The target was a phosphopantetheine binding protein from Actinomycetes.

Target sequence: MWDEQFEELLRRYLPFLSPEDPIEGDTRLRDFGLDSLGMVELLAQLEAAYDVRFVDDALTLETFETPDVLWKTLQSFK

Starting antibody Fv, with its heavy chain (HC) and light chain (LC) each numbered sequentially: VH: QVQLVQSGAEVKKPGASVKVSCKAFGYTFTEYTIHWVRQAPGQGLEWVGWIYPGYSLKRYAQKFQGRVTMTRDTSISTAYMELSRLRSDDTAVYYCARLEKGPHAAFDSWGQGTMVTVSS VL: DIQMTQSPSSVSASVGDRVTIACQASQYIDDKLNWYQQRPGKAPQLLIYAADTLHSGVPSRFSGSGSGTDFTLTINSLQPEDFATYYCQQGYNDIATFGGGTKLEIK

In silico complex, binder last:
């Protein structure tokens, strides 16, 4: 389960998700408007917020499939 | 001042591979997505895929999945597109193009193009 | 996938004429429509972005309009250098989709 900070950051990059709709662990992020620019900006925000650095080759488009996958990946760099 | 410079023309036989390079000048290479677009003689523009050099994130058009590989070398600000198992209908000019950072996803700079000819 | 339909596929016109080129998206794309000019043997060049905003250095005889699914490019008072092929491109998602092109030929 992710924290409020992660959810707040993630919502910034999901323009097609209504503010009252929940983000579920299996929410398909690209279906709600996460595009290539959004992915890059989200990564930069996560690096800053959680004081981590994503290494080369650790990330694929599958990393951005769902919040569960993204959160698990972020936790692996802590 | 932004400039994308591509490698020279290639002539290949069916079944071979080709690797086209795209060297970036005048901006921070790792901050902008590079798209690859091709154009067969007398035809329109066809999207091949994109790579974001900063994280090596990439997406390929379904048509090219399994035959195209996009890579980059950040130390020389160069993106690459490799297309394998070439056939005659892969004959085209291949362009790299930089995606602007704005919300409209426009291509504000294009390489000069690399002609790839596939003939037996 | 978003399909982009461009019409006409070609048009013949004279210097000084006014030409309008249409582009239609298969789904709503807001104002995320960009136009490119491609002269023979050259790479495309950005002409208009955000449906109606001229890229830097583009002459004011070019204009764009539309939103949603239907877009137009208008060239007022054609000049010799305007005879080229024009492409629309949707920027609504991270898959670049181009229209089929409109070839503008001198009559």
């Amino acid at each position: 389960m992710w924290d409020e900070q992660f959810e707040e950051l993630l919502r910034r990059y999901l323009p097609f998700l209504s503010p009252e709709d929940p983000i579920e662990g299996d929410t398909r992020l690209r279906d709600f408007g996460l595009d290539s620019l959004g992915m890059v900006e989200l990564l930069a925000q996560l690096e800053a917020a959680y004081d981590v650095r994503f290494v080369d080759d650790a990330l694929t488009l599958e990393t951005f499939e769902t919040p569960d996958v993204l959160w698990k990946t972020l936790q692996s760099f802590k | 001042q932004v400039q994308l410079v591509q490698s020279g023309a290639e002539v290949k036989k069916p079944g071979a591979s080709v690797k086209v390079s795209c060297k970036a000048f005048g901006y921070t290479f790792t901050e902008y997505t590079i798209h690859w677009v091709r154009q067969a003689p007398g035809q329109g523009l066809e999207w091949v895929g994109w790579i974001y050099p900063g994280y090596s994130l990439k997406r390929y058009a379904q048509k090219f999945q399994g035959r195209v590989t996009m890579t980059r070398d950040t130390s020389i600000s160069t993106a690459y597109m490799e297309l394998s198992r070439l056939r005659s209908d892969d004959t085209a000019v291949y362009y790299c193009a930089r995606l602007e950072k704005g919300p409209h996803a426009a291509f504000d700079s294009w390489g000069q193009g690399t002609m790839v000819t596939v003939s037996s | 996938d978003i399909q982009m339909t461009q019409s006409p596929s070609s048009v013949s016109a004279s210097v000084g004429d006014r030409v309008t080129i249409a582009c239609q998206a298969s789904q709503y794309i807001d104002d995320k429509l960009n136009w490119y000019q491609q002269r023979p043997g050259k790479a495309p060049q950005l002409l208009i972005y955000a449906a109606d905003t001229l890229h830097s250095g583009v002459p004011s005889r070019f204009s764009g309009s539309g939103s949603g699914t239907d877009f137009t490019l208008t060239i007022n008072s054609l000049q010799p250098e305007d005879f080229a092929t024009y492409y629309c491109q949707q920027g609504y998602n991270d898959i670049a989709t181009f229209g089929g092109g409109t070839k503008l030929e001198i009559k």

Every structure and every effect on binding described here came from a prediction model, and none was measured in a laboratory.

## Trial 1: HC Lys101

We begin with HC lysine 101 to leucine, which was predicted to underperform the starting design. The lysine, in CDR-H3, had only grazed target Leu37. Leucine might have seemed a natural partner for that greasy residue, but the variant could not be placed reliably on the target, so the reason stayed unclear. Lysine was kept.

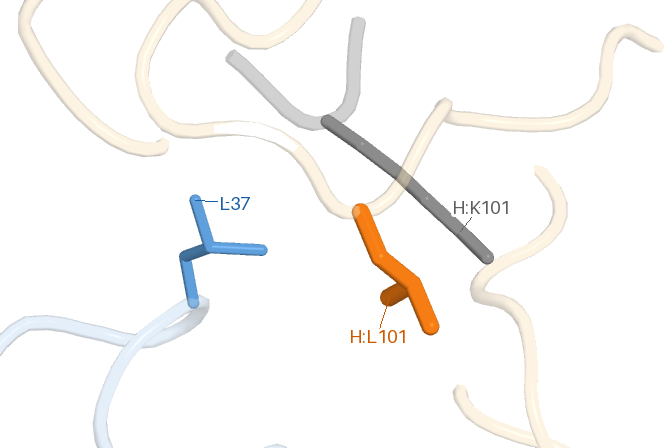
HC lysine 101 to leucine beside target Leu37, with the old side chain in gray, the new one in orange and the target in blue. Only one of the repeated predictions is pictured each time, with dashes for its possible hydrogen bonds; the text counts only contacts that most of the models share.

## Trial 2: HC Ser56

Changing HC serine 56 to glycine appeared to leave predicted affinity higher. The serine, in CDR-H2, had made no consistent contact, while glycine brushed target Asp57. The framework residue HC Arg72 moved its salt bridge from target Asp56 to Asp57, HC Trp50 let go of target Leu61, and LC Tyr92 left target Phe16. Glycine's small size and flexible backbone may have let the loop settle more comfortably. The edit was carried forward.

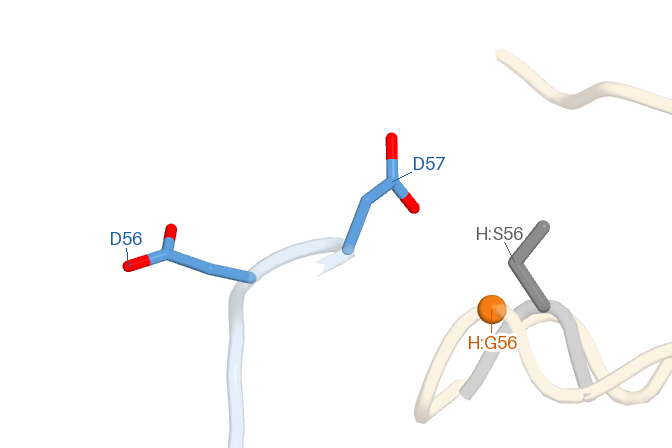
HC serine 56 to glycine, with target Asp56 and Asp57.

## Trial 3: LC Asp94

LC aspartate 94 to threonine, within CDR-L3, strongly disfavored binding in the model. The aspartate had rested against target Ser36 and hydrogen bonded to its backbone. With threonine, no dependable binding arrangement emerged. A carboxylate is a good acceptor for an exposed backbone amide, and a shorter, neutral side chain probably could not stand in for it. The edit was dropped.

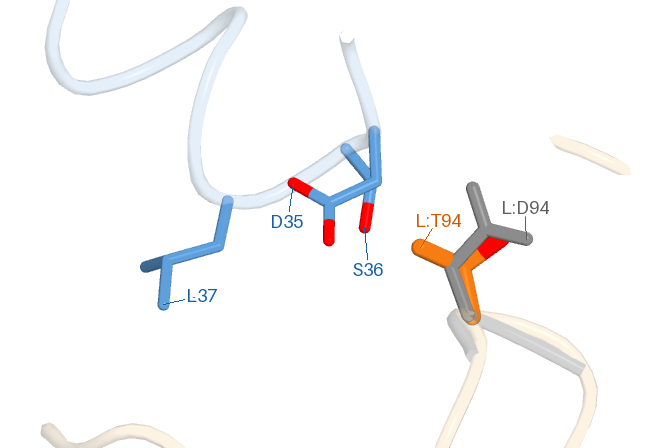
LC aspartate 94 to threonine, laid onto the earlier design's pose, with target Asp35, Ser36 and Leu37.

## Trial 4: LC Asp94

Built into the best design so far, LC aspartate 94 to leucine greatly loosened predicted binding. Again the model could not settle on a complex. Leucine branches much as aspartate does, but its side chain cannot hydrogen bond to target Ser36, which suggested that shape alone was not enough. Aspartate stayed.

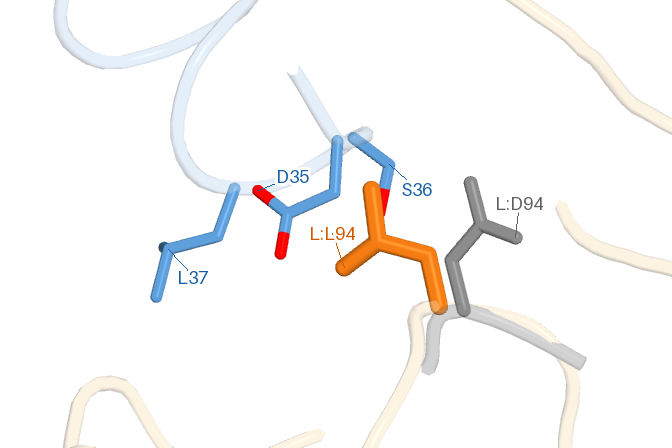
LC aspartate 94 to leucine, superimposed on the earlier design's pose, with target Asp35, Ser36 and Leu37.

## Trial 5: HC Phe107

The binder with HC phenylalanine 107 to leucine was predicted to outbind the best design so far. Neither residue at this CDR-H3 position kept up contact with the target. Elsewhere, LC Asp94 now lay against target Asp35, which added packing but also brought negative charges together. The contacts did not clearly explain the gain, and the effect may have been indirect. The leucine was carried forward alongside HC Gly56.

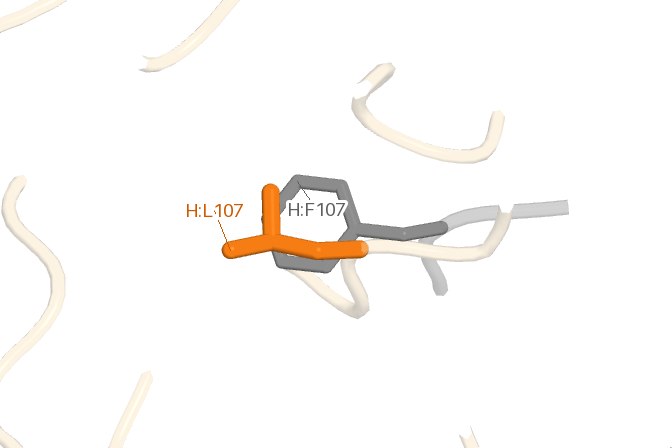
HC phenylalanine 107 to leucine, with no target residue near enough to be drawn.

## Trial 6: HC Leu57

HC leucine 57 to tryptophan left computed affinity far lower. The leucine, in CDR-H2, had nestled against target Leu59, Thr60 and Phe64, a largely hydrophobic patch. The tryptophan variant gave no trustworthy pose, possibly because its broad double ring could not fit where leucine had. Leucine was retained.

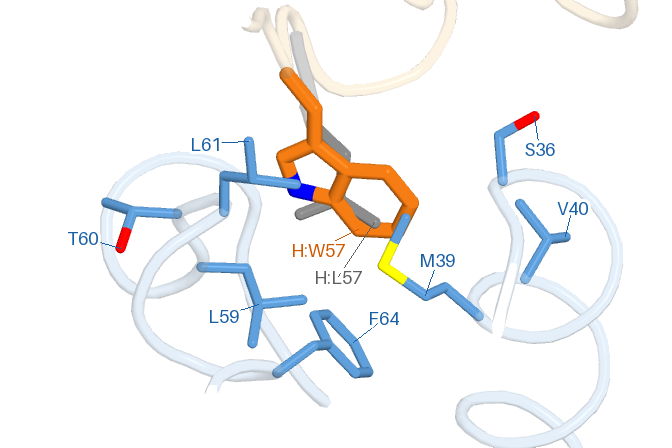
HC leucine 57 to tryptophan, among target residues including Leu59, Thr60, Leu61 and Phe64.

## Trial 7: LC Asp94

LC aspartate 94 to tyrosine was predicted to disfavor binding heavily. By now the aspartate touched target Asp35 and Ser36, hydrogen bonding to both the backbone and the side chain of the serine. With tyrosine, the binder's placement became uncertain. Like threonine, it offered a hydroxyl, but the site seemed to need a compact carboxylate, even with a like charge nearby. The edit was set aside.

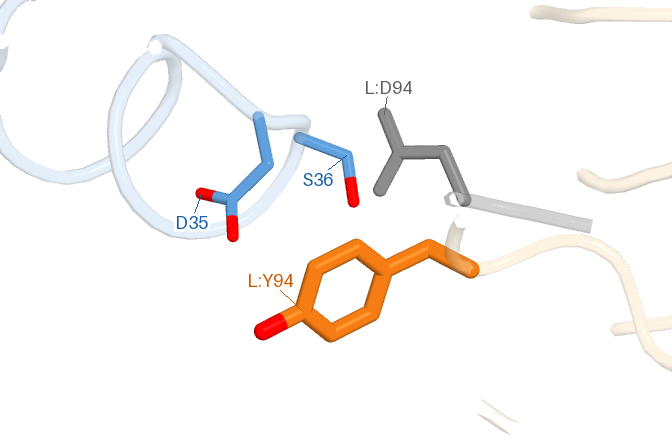
LC aspartate 94 to tyrosine, overlaid on the earlier design's pose, with target Asp35 and Ser36.

## Trial 8: HC Leu57

Introduced into the best design so far, HC leucine 57 to phenylalanine sharply loosened modelled binding. Leucine's fit against target Leu59, Thr60 and Phe64 gave way to a complex that could not be predicted with confidence. Taken with the tryptophan result, this suggested that the patch suited a branched aliphatic side chain and had little room for rigid rings. Leucine stayed.

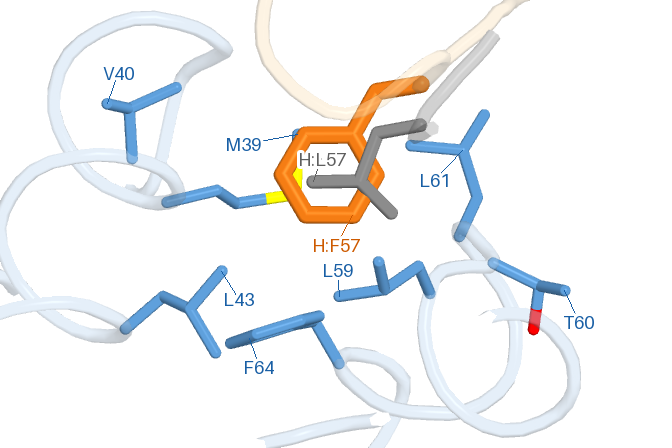
HC leucine 57 to phenylalanine, among target residues including Met39, Leu59, Thr60 and Phe64.

## Trial 9: HC Thr33

With HC threonine 33 to phenylalanine, the binder was predicted to outbind the best design so far by a wide margin. The threonine, in CDR-H1, had made no lasting contact. Phenylalanine reached target Ser36 and Val40, about one helical turn apart, and its ring probably filled a gap and shielded the valine from water. This edit joined HC Gly56 and Leu107.

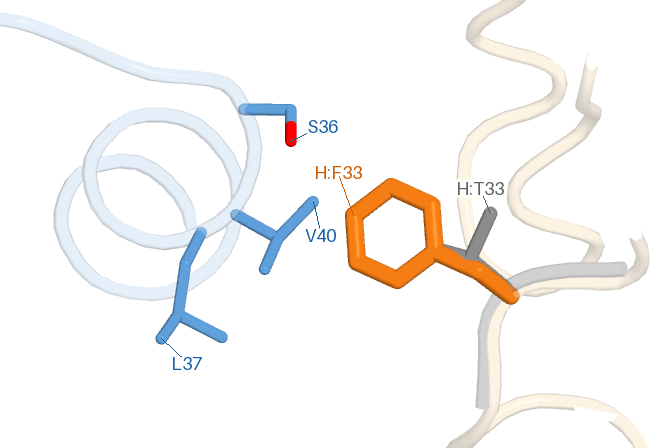
HC threonine 33 to phenylalanine, with target Ser36, Leu37 and Val40.

## Trial 10: HC Ala106

HC alanine 106 to proline seemed to leave predicted affinity about where it was. Neither residue steadily engaged the target, although HC Tyr55 lost its contact with target Leu59. CDR-H3 apparently tolerated proline's constrained backbone without profiting from it, and alanine was kept.

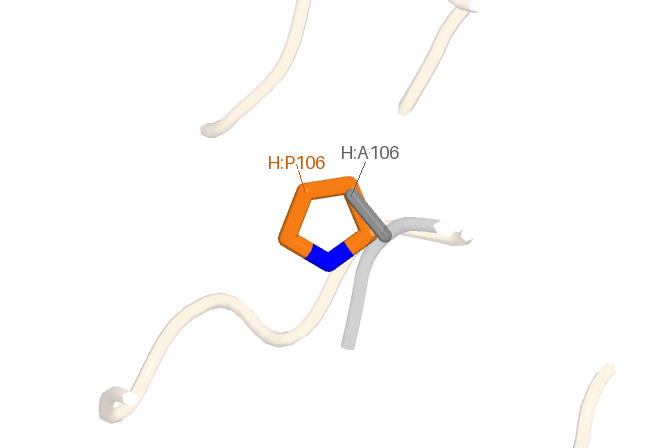
HC alanine 106 to proline, with no target residue close enough to appear.

## Trial 11: HC Phe33

HC phenylalanine 33 to glutamine strongly disfavored binding in the prediction. Glutamine formed a hydrogen bond to target Ser36 but gave up the ring's packing against Ser36 and Val40. A polar group must shed water to make such a bond, so the exchange probably returned too little. Phenylalanine remained.

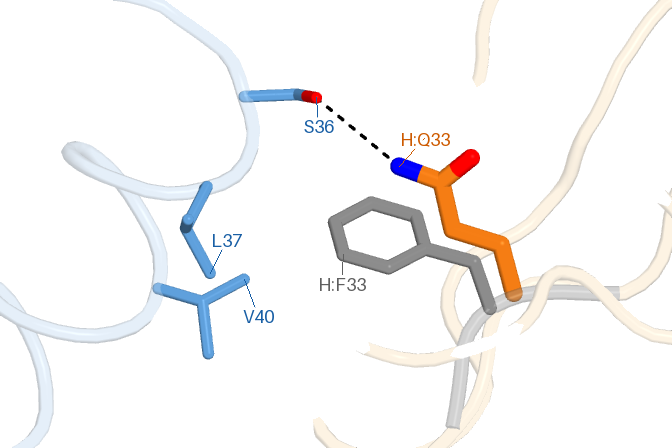
HC phenylalanine 33 to glutamine, with target Ser36, Leu37 and Val40.

## Trial 12: HC Gly56

Engineered into the best design so far, HC glycine 56 to valine loosened predicted binding. Glycine had lightly touched target Asp57 and Leu59. Valine leaned on target Asp56 instead, and the salt bridge from HC Arg72 to target Asp57 disappeared. With both serine and valine ranking below glycine, the loop seemed to sit best without a side chain here. Glycine was kept.

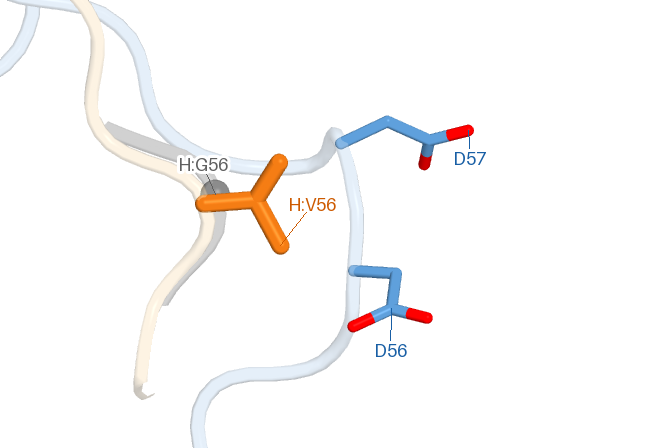
HC glycine 56 to valine, with target Asp56 and Asp57.

## Trial 13: HC Tyr52

The binder with HC tyrosine 52 to histidine roughly matched the best design so far in computed binding. Both rings, at this CDR-H2 position, lay against target Val40, so the smaller one apparently did the same job. With no clear gain, tyrosine stayed.

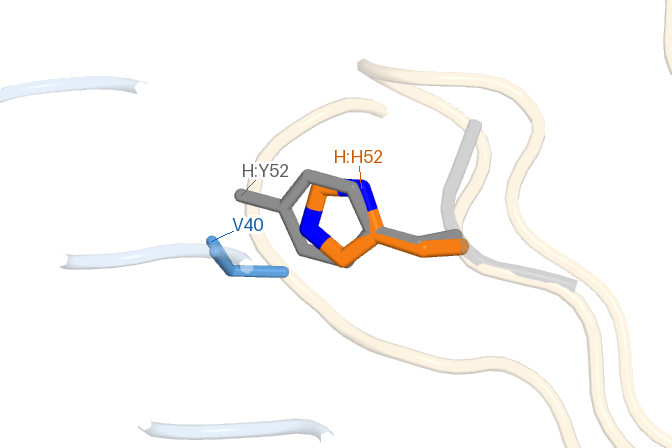
HC tyrosine 52 to histidine, with target Val40.

## Trial 14: HC Tyr55

HC tyrosine 55 to leucine left expected affinity much lower. This CDR-H2 tyrosine had spread across target Val40, Leu43, Glu47, Phe54 and Leu59, with hydrogen bonds to Glu47 and the backbone of Ala44. Leucine held only Leu43. HC Arg72 gained a salt bridge to target Asp56, but that evidently could not replace what the ring and its hydroxyl had supplied. The edit was dropped.

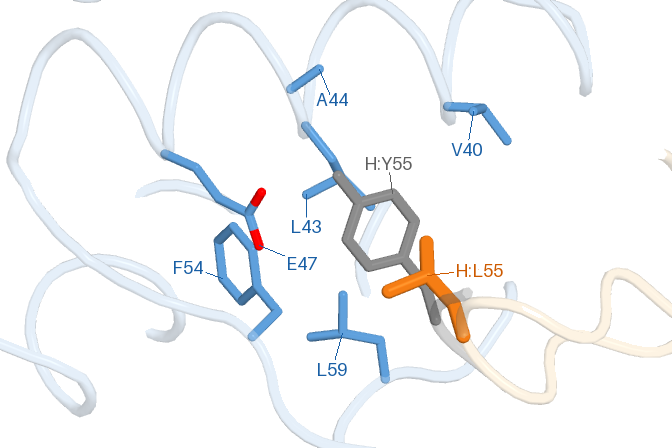
HC tyrosine 55 to leucine, with target Val40, Leu43, Ala44, Glu47, Phe54 and Leu59.

## Trial 15: HC Trp50

HC tryptophan 50 to histidine, within CDR-H2, weighed heavily against binding in the model. Packing against target Ser36 was replaced by a hydrogen bond to it. HC Tyr55 also lost its bond to target Ala44, and HC Leu57 came away from target Leu59 and Thr60, while HC Arg72 gained a salt bridge to target Asp56. The large ring may have helped seat the whole loop. Tryptophan was retained.

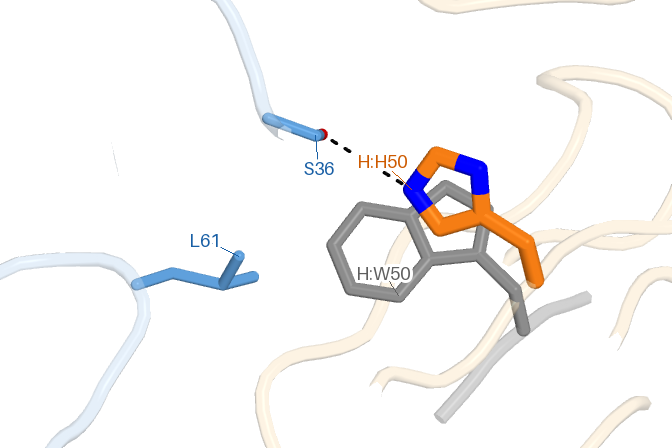
HC tryptophan 50 to histidine, with target Ser36 and Leu61.

## Trial 16: HC Tyr52

Placed in the best design so far, HC tyrosine 52 to tryptophan greatly loosened predicted binding. Tryptophan itself touched more of the target, adding Met39 and Leu43 to Val40. But HC Trp50 lost target Ser36, and HC Tyr55 lost both target Val40 and its bond to Ala44. The extra bulk probably won its contacts by displacing its neighbors, so tyrosine stayed.

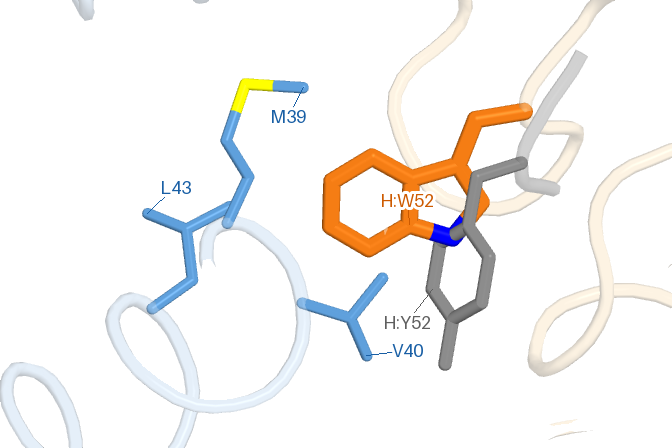
HC tyrosine 52 to tryptophan, with target Met39, Val40 and Leu43.

## Trial 17: HC Trp50

The binder with HC tryptophan 50 to asparagine was predicted to fall far short of the best design so far. Where tryptophan had pressed against target Ser36, asparagine made no stable contact. As with histidine, a smaller polar residue seemed unable to replace the broad indole surface. The edit was not kept.

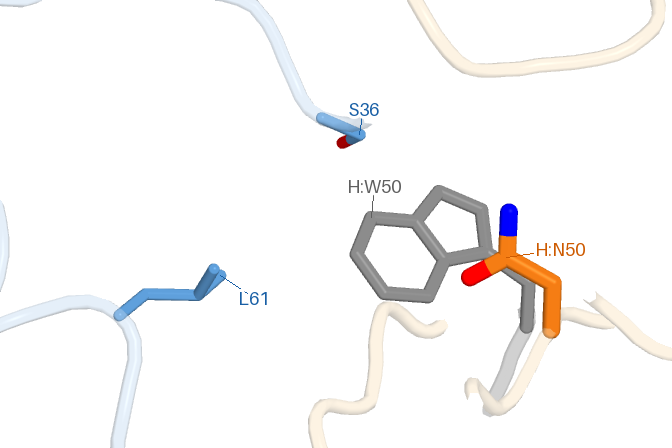
HC tryptophan 50 to asparagine, with target Ser36 and Leu61.

## Trial 18: HC Phe33

HC phenylalanine 33 to tyrosine appeared to leave modelled affinity lower. The ring still covered target Ser36 and Val40 and added a hydrogen bond to the serine's backbone, but HC Tyr55 lost its bond to target Ala44. Accommodating the hydroxyl may have nudged the binder out of position. The loss was smaller than with glutamine, consistent with the ring mattering most. Phenylalanine stayed.

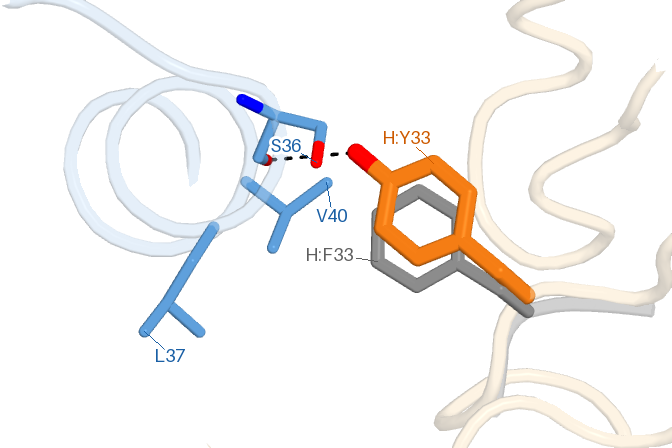
HC phenylalanine 33 to tyrosine, with target Ser36, Leu37 and Val40.

## The final design

The best design overall combined HC threonine 33 to phenylalanine, HC serine 56 to glycine and HC phenylalanine 107 to leucine. It was predicted to bind far better than the start, with a confidently modelled interface.

Final sequence: VH: QVQLVQSGAEVKKPGASVKVSCKAFGYTFTEYFIHWVRQAPGQGLEWVGWIYPGYGLKRYAQKFQGRVTMTRDTSISTAYMELSRLRSDDTAVYYCARLEKGPHAALDSWGQGTMVTVSS VL: DIQMTQSPSSVSASVGDRVTIACQASQYIDDKLNWYQQRPGKAPQLLIYAADTLHSGVPSRFSGSGSGTDFTLTINSLQPEDFATYYCQQGYNDIATFGGGTKLEIK

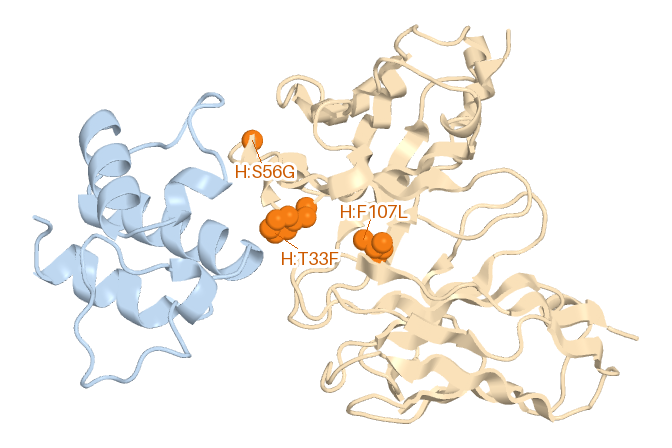
The whole final complex, with the target in pale blue, the binder in pale orange and the side chains that differ from the start as orange spheres.

So what did this target want from a binder? The predictions favored aromatic packing on the target helix bearing Ser36 and Val40, supplied by phenylalanine at HC 33, tryptophan at HC 50, and tyrosine or histidine at HC 52. They favored tyrosine at HC 55, combining broad packing with hydrogen bonds to target Ala44 and Glu47, and leucine at HC 57 against target Leu59, Thr60 and Phe64. Aspartate at LC 94, bonded to target Ser36, outranked every replacement tried.

Around that core, the model preferred glycine at HC 56, which went with a salt bridge from HC Arg72 to target Asp57. For less clear reasons, it also preferred leucine at HC 107 and lysine at HC 101.

The predictions argued against larger side chains at HC 52, 56 and 57, an added hydroxyl on the ring at HC 33, and giving up HC Tyr55 or LC Asp94. At HC 33 and 50, they favored a well-fitting ring over a new hydrogen bond to target Ser36.